# Side chains at the interface: a minibinder for Mytilus apolipoprotein D

The starting design is a 65-residue minibinder, a short N-terminal loop followed by two helices, modelled against apolipoprotein D from Mytilus. All structures and binding effects here are computed, not measured.

Target sequence: MVYSNTYSLLCVLSLIGSSYSQVISKGKCPDVKVVSDFKLPSYLGDWYEIYKFKADFENGQSCIHANYQKKANGHIQVYNRGQTADGKITSAIGDGYNPDPNEPAKLAIKFSPIAPYGKYWVLDTDYTSYSLVYSCTDLFSVTHVEFAWILSRQRTLDAAISSRLFNIMKSYNIDTSNFSSENQTDCKNLF

Starting design: MFFFQTPEEILAFFEQVEEVLEELLEEADDDDGDDEEAERFEPALKLARQYKAEFKRQFGALQSQ

The binder's loop sets Phe3 among the target's Phe111, Phe147 and Trp149. Helix 1 lies across target residues including Tyr20, Ile24 and Ile114, while helix 2 covers the target's Phe140 and Val142 and reaches its Lys26. Each candidate is built on the running best, initially this design, and compared with it.

## Pro7Ala + Leu47Tyr

Pro7 in helix 1 rests on the target's Ile114, and Leu47 in helix 2 on its Phe140. Would Pro7Ala + Leu47Tyr help or hurt the predicted interaction?

Result: Neither, really. The starting design stays.

Ala7 only grazes Ile114, while Tyr47 still lies against Phe140. Both positions appear to allow some variation.

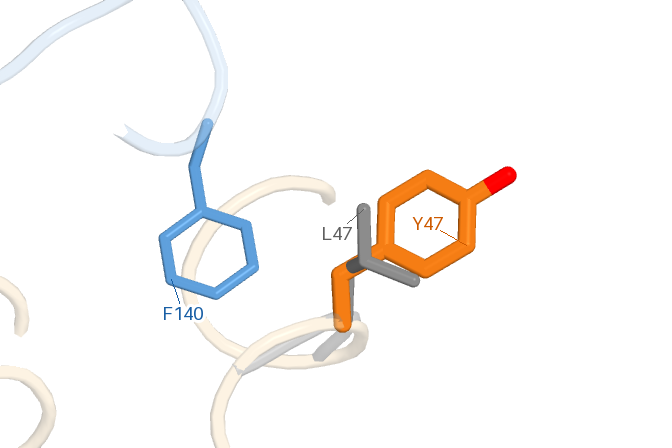
Leu47Tyr beside target Phe140, with the old side chain gray, the new one orange and the target blue. Only one of the repeated predictions is pictured each time, with dashes for its possible hydrogen bonds; the description keeps to bonds found in a majority of the models.

## Phe3Val + Tyr51Leu

The loop's Phe3 contacts target Phe111, Gly118, Ser135, Phe147 and Trp149, and Tyr51 in helix 2 meets target Phe140. With Phe3Val + Tyr51Leu, does predicted binding go down?

Result: Yes, it drops sharply.

Leu51 keeps the Phe140 contact, but Val3 merely brushes target Ile16, Ser18 and Phe111. The binder shifts, and its Pro7 and Ile10 leave target Ile114. Valine is probably too small for the aromatic pocket.

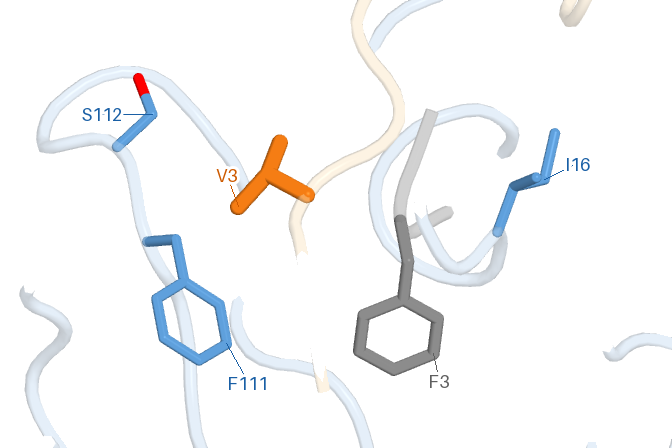
Phe3Val with target Ile16, Phe111 and Ser112.

## Glu37Val + Ala44Met

In helix 2, Glu37 forms a salt bridge with target Lys26, and Ala44 lightly touches target Phe140 and Val142. How does Glu37Val + Ala44Met compare with the running best in predicted affinity?

Result: It falls far short.

The binder cannot be placed reliably, so there are no new contacts to interpret. A lost charge pair and crowding at position 44 are both plausible causes.

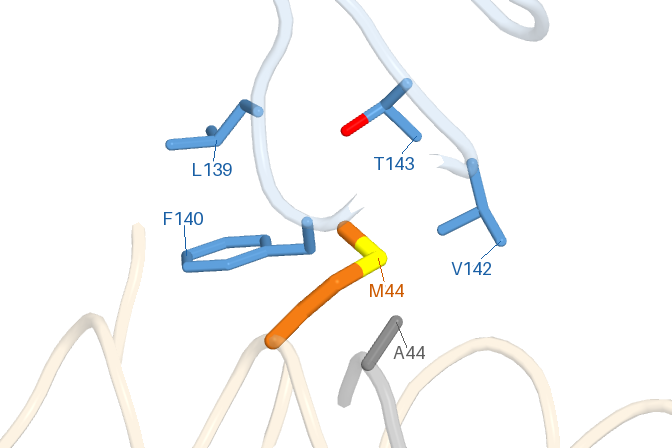
Ala44Met with target Leu139, Phe140, Val142 and Thr143.

## Arg40Trp + Ala44Ser

Arg40 leans on target Val142, one helical turn from Ala44 and its light contact with target Phe140 and Val142. Does Arg40Trp + Ala44Ser make a better or a worse predicted binder?

Result: A much worse one.

Trp40 hardly reaches Val142, while Ser44 sits against Phe140 and hydrogen-bonds to its backbone. The binder moves and gains contacts, including a salt bridge from its Asp35 to target Lys26, so the contacts alone do not explain the drop.

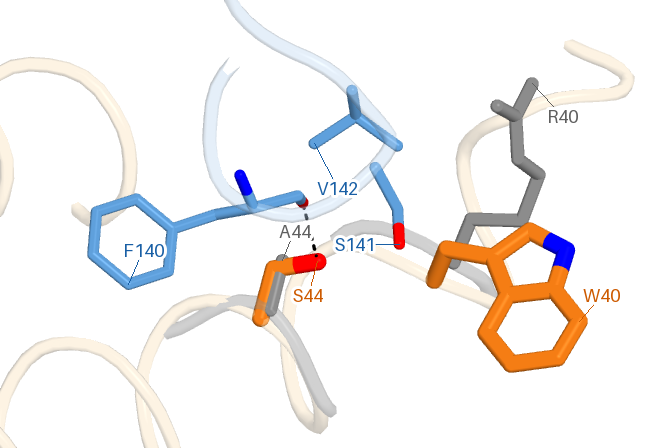
Arg40Trp + Ala44Ser with target Phe140, Ser141 and Val142.

## Gln5Ser + Gln16Asp

The loop's Gln5 touches target Ala92 and Phe111. Gln16 in helix 1 lies against target Tyr20 and Ile24 and hydrogen-bonds to target Gln22. Is predicted binding enhanced by Gln5Ser + Gln16Asp?

Result: No, it is essentially unaltered, and neither substitution is kept.

Ser5 skims target Phe111 and Ser112, and Asp16 hydrogen-bonds to the backbone of target Ser21. That new bond may offset the lost contacts.

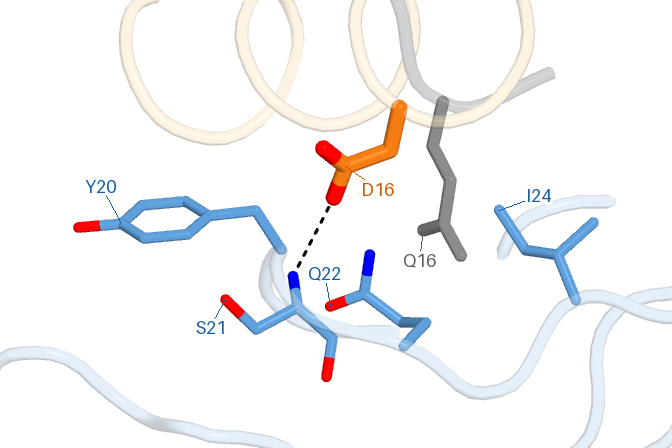
Gln16Asp with target Tyr20, Ser21, Gln22 and Ile24.

## Phe13Ile + Leu47Pro

Phe13 in helix 1 nestles among target Gln22, Ile24, Leu139 and Val145, and Leu47 rests on target Phe140. Does Phe13Ile + Leu47Pro weaken or strengthen modelled binding?

Result: It weakens it greatly.

Ile13 retains only Gln22. The binder shifts, and its Phe3 loses target Phe111 and Ser135. Pro47 still meets Phe140, but proline tends to disrupt helices, so either substitution could be responsible.

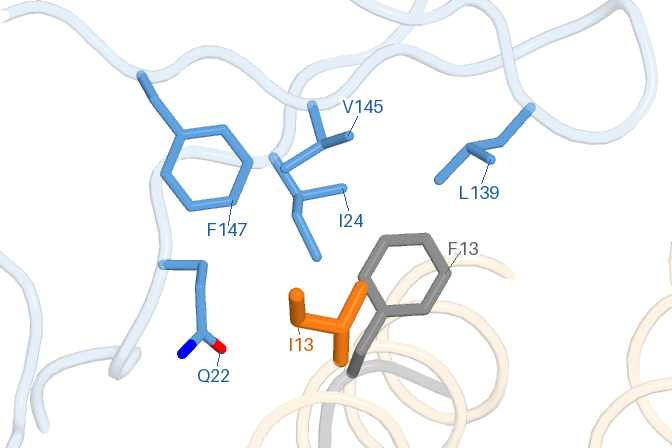
Phe13Ile with target Gln22, Ile24, Leu139, Val145 and Phe147.

## Ala44Glu + Phe55Glu

Both helix 2 residues make only glancing contact, Ala44 with target Phe140 and Val142, and Phe55 with target Ile114. Would Ala44Glu + Phe55Glu help or hurt the computed interaction?

Result: It would hurt.

Glu44 presses on Phe140 and Val142 and hydrogen-bonds to target Thr143 and the backbone of Ser141 and Val142. Glu55 finds no lasting partner. As the binder moves, its Phe13 loses target Ile24 and its Val17 trades Phe140 for target Leu139. Accommodating glutamate may cost more in helix 1 packing than the new bonds repay.

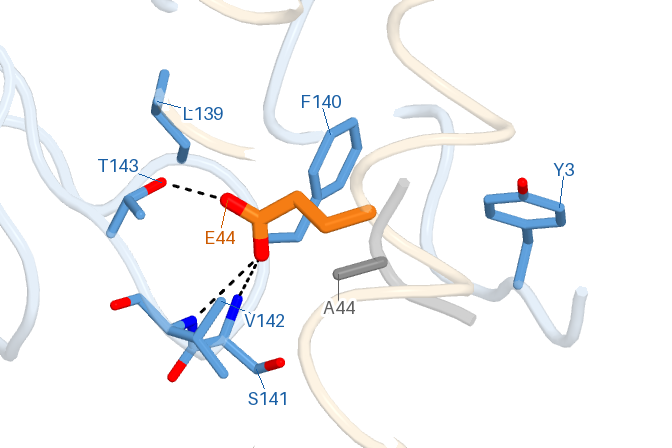
Ala44Glu with the target stretch from Leu139 to Thr143.

## Phe13Met + Glu19Ser

Phe13 spans target Gln22, Ile24, Leu139 and Val145, while Glu19, further along helix 1, just reaches target Tyr20. If Phe13Met + Glu19Ser goes in, does predicted binding fall?

Result: Yes, steeply.

Met13 only skims Gln22, Ile24 and Leu139, and Ser19 has no stable contact. In the altered pose, binder Phe3 loses target Phe147. As with isoleucine, a greasy side chain seems a poor stand-in for the broad ring.

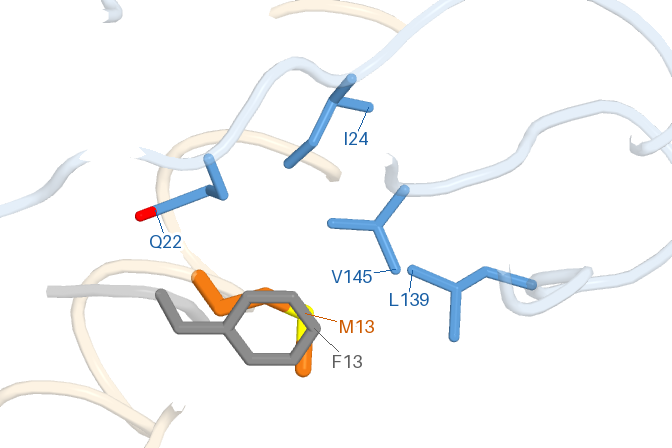
Phe13Met with target Gln22, Ile24, Leu139 and Val145.

## Phe3Pro + Gln16Met

Phe3 fills the target's aromatic pocket, and Gln16 hydrogen-bonds to target Gln22 while touching Tyr20 and Ile24. How does the expected affinity of Phe3Pro + Gln16Met compare with the running best?

Result: It falls short.

Pro3 contacts target Phe57, Phe147 and Trp149, and Met16 meets target Ile24 and Phe57 without the old hydrogen bonds. The binder resettles with its Phe2 against target Phe111 and Trp149, perhaps partly replacing the missing ring.

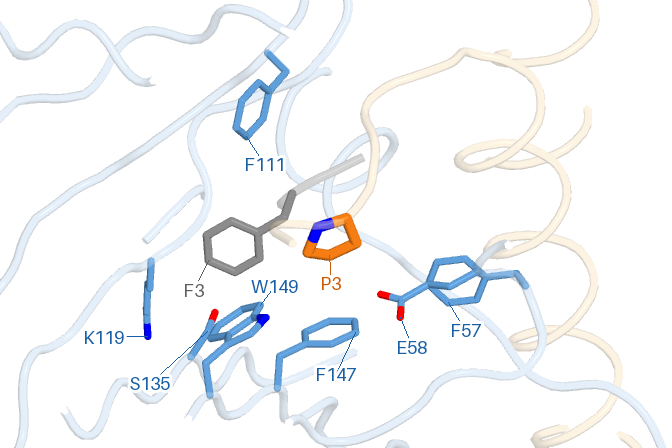
Phe3Pro with target residues including Phe57, Phe111, Phe147 and Trp149.

## Phe4Leu + Glu37Leu

The loop's Phe4 lies against target Gln22, and Glu37 pairs with target Lys26. Is Phe4Leu + Glu37Leu predicted to give a better or a worse binder?

Result: A far worse binder.

Leu4 grazes target Gln22 and Ala115, Leu37 holds no consistent contact, and binder Phe3 slips from target Ser135 and Phe147. Losing the salt bridge, the neighbouring ring or both may unseat the loop.

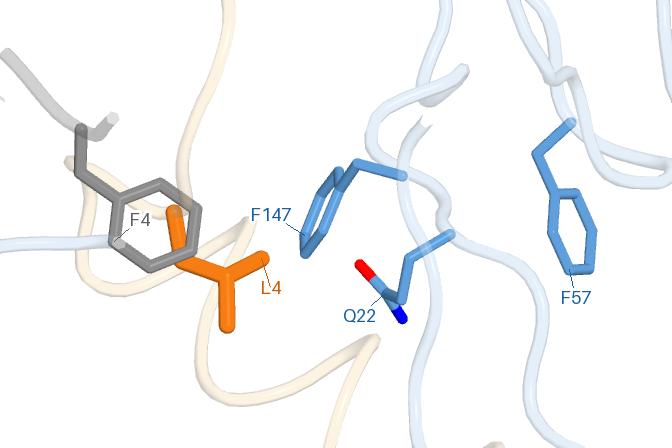
Phe4Leu with target Gln22, Phe57 and Phe147.

## Phe3Gln + Glu37Trp

Phe3 sits among the target's aromatic rings, and Glu37 offers its negative charge to target Lys26. Does Phe3Gln + Glu37Trp enhance computed binding?

Result: No, it is greatly diminished.

Gln3 makes only faint contact with target Ile109 and Gly118, and helix 1 loses packing against target Ile114. Trp37 lies on target Lys26 and Val142 but cannot form a salt bridge. A polar amide probably suits the largely nonpolar pocket poorly.

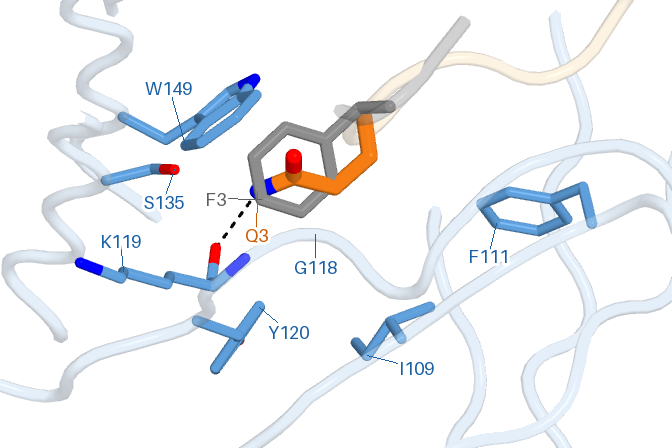
Phe3Gln with target residues including Ile109, Phe111, Gly118 and Trp149.

## Phe2Arg + Gln16Asp

The loop's Phe2 makes a backbone-to-backbone hydrogen bond with target Gly118, and Gln16 engages target Tyr20, Gln22 and Ile24. Does Phe2Arg + Gln16Asp weaken or strengthen predicted binding?

Result: It strengthens it, and this candidate becomes the running best.

Arg2 lies against target Phe57 and Phe111, hydrogen-bonds to the Phe57 backbone, and bonds through its own backbone to target Glu58. Asp16 touches Tyr20 and bonds to both the side chain and backbone of target Ser21. The pose shifts, bringing binder Met1 to target Glu49, Asn80 and Tyr120.

Gln16Asp makes little difference alongside Gln5Ser, which hints at a role for arginine's mix of packing and hydrogen bonding, but neither substitution is tested alone.

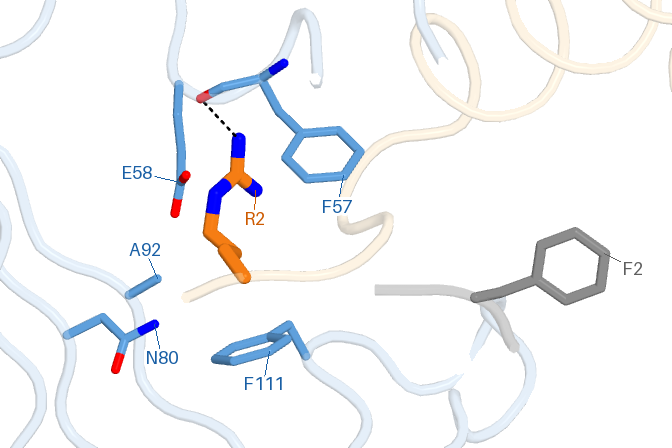
Phe2Arg with target Phe57, Glu58, Asn80, Ala92 and Phe111.

## Met1Pro + Leu21Ile

Met1 now contacts target Ile109, Tyr120 and Trp149, and its backbone bonds to target Glu49 and Asn80. Leu21 in helix 1 brushes target Val142 and Thr143. Would Met1Pro + Leu21Ile help or hurt the modelled interaction?

Result: It would help, and both substitutions join the running best.

Pro1 fits against target Glu49, Tyr120, Trp149 and Leu151 and keeps the Asn80 bond. Ile21 settles on target Phe140 and Val142. Binder Glu19, Ala44 and Phe59 also gain packing, against target Tyr20, Phe140 and Ile114 respectively. A stiffer terminus and a snugger hydrophobic fit may both contribute.

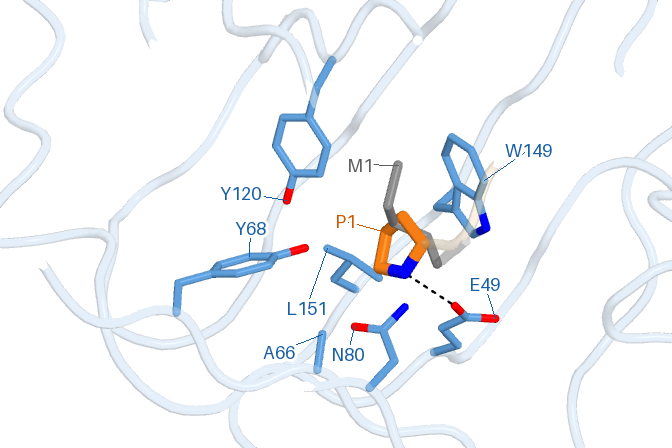
Met1Pro with target residues including Glu49, Asn80, Tyr120, Trp149 and Leu151.

## Glu23Arg + Arg40Asp

Glu23 in helix 1 hydrogen-bonds to target Tyr20, and Arg40 now scarcely meets target Val142. With Glu23Arg + Arg40Asp, does predicted binding go down?

Result: No, it holds steady, and the running best is unchanged.

Arg23 also bonds to Tyr20 and lies against it, while Asp16's neighbour helix presents Asp40 only lightly to Val142. Charge appears to matter little at these positions, though opposing effects could cancel.

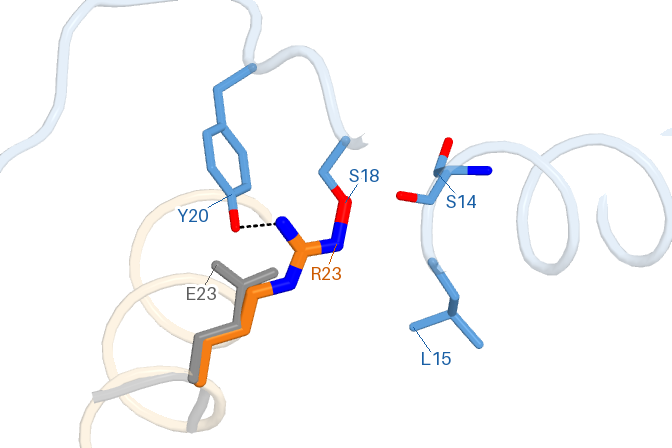
Glu23Arg with target Ser14, Leu15, Ser18 and Tyr20.

## Phe3Tyr + Gln5Gly

Phe3 is now surrounded by target Ile109, Phe111, Gly118, Lys119, Ser135, Phe147 and Trp149. Gln5 touches Phe111, and its backbone bonds to target Ser112. How does Phe3Tyr + Gln5Gly compare with the running best in predicted affinity?

Result: It falls far below it.

Tyr3 keeps most of the packing and hydrogen-bonds to Ser135 and the Lys119 backbone. Gly5 keeps the Ser112 bond but loses Phe111, and binder Phe59 leaves target Ile114. These modest changes hardly explain so large a drop. Burying a hydroxyl or loosening the loop with glycine might.

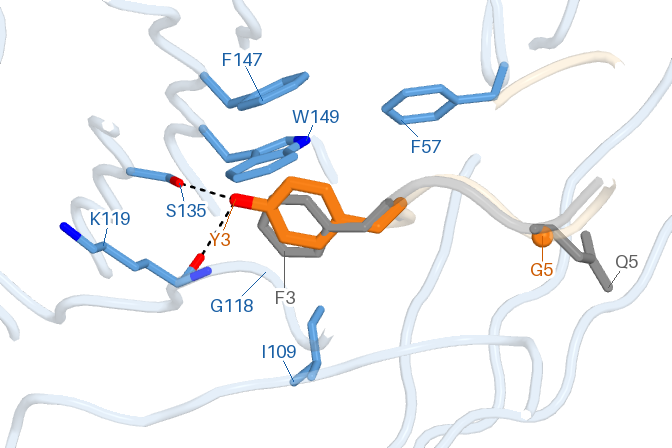
Phe3Tyr + Gln5Gly with target residues including Lys119, Ser135, Phe147 and Trp149.

## The overall best design

The best design carries Met1Pro + Phe2Arg + Gln16Asp + Leu21Ile. It is predicted to bind better than the start, and its interface is modelled with confidence.

Final design: PRFFQTPEEILAFFEDVEEVIEELLEEADDDDGDDEEAERFEPALKLARQYKAEFKRQFGALQSQ

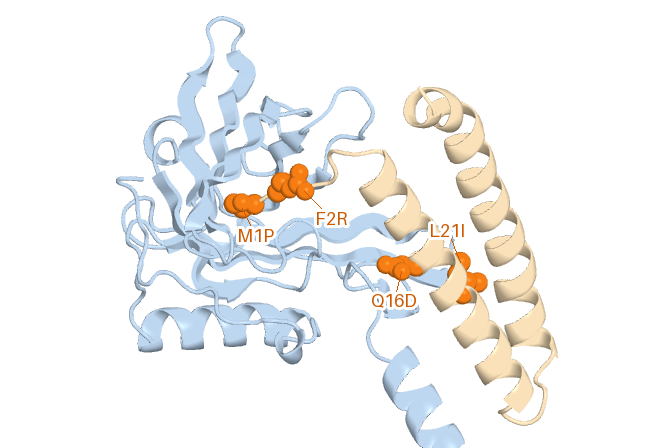
The final complex, with the target pale blue, the binder pale orange and side chains that differ from the start as orange spheres.

## What this target wants from a binder

Because the substitutions come in pairs, lessons about single positions are inferences. The predictions favor phenylalanine at binder position 3, in the target's aromatic pocket, and at position 13, against target Ile24, Leu139 and Val145. They also favor Glu37 opposite target Lys26 and a small Ala44 beside target Phe140. Every candidate that replaces one of these fares worse.

Around that core, the predictions favor a compact Pro1 near target Trp149 together with a hydrophobic Ile21 on target Phe140 and Val142. They likewise favor a long, hydrogen-bonding Arg2 at target Phe57 together with a short acceptor, Asp16, at target Ser21. Binder positions 7, 23, 40 and 47 look more forgiving, although the candidates with Trp40 or a mid-helix Pro47 fare badly.

The predictions argue against trading the anchoring rings for smaller or more polar side chains, making position 37 hydrophobic, or enlarging position 44, even when the substitution brings new hydrogen bonds.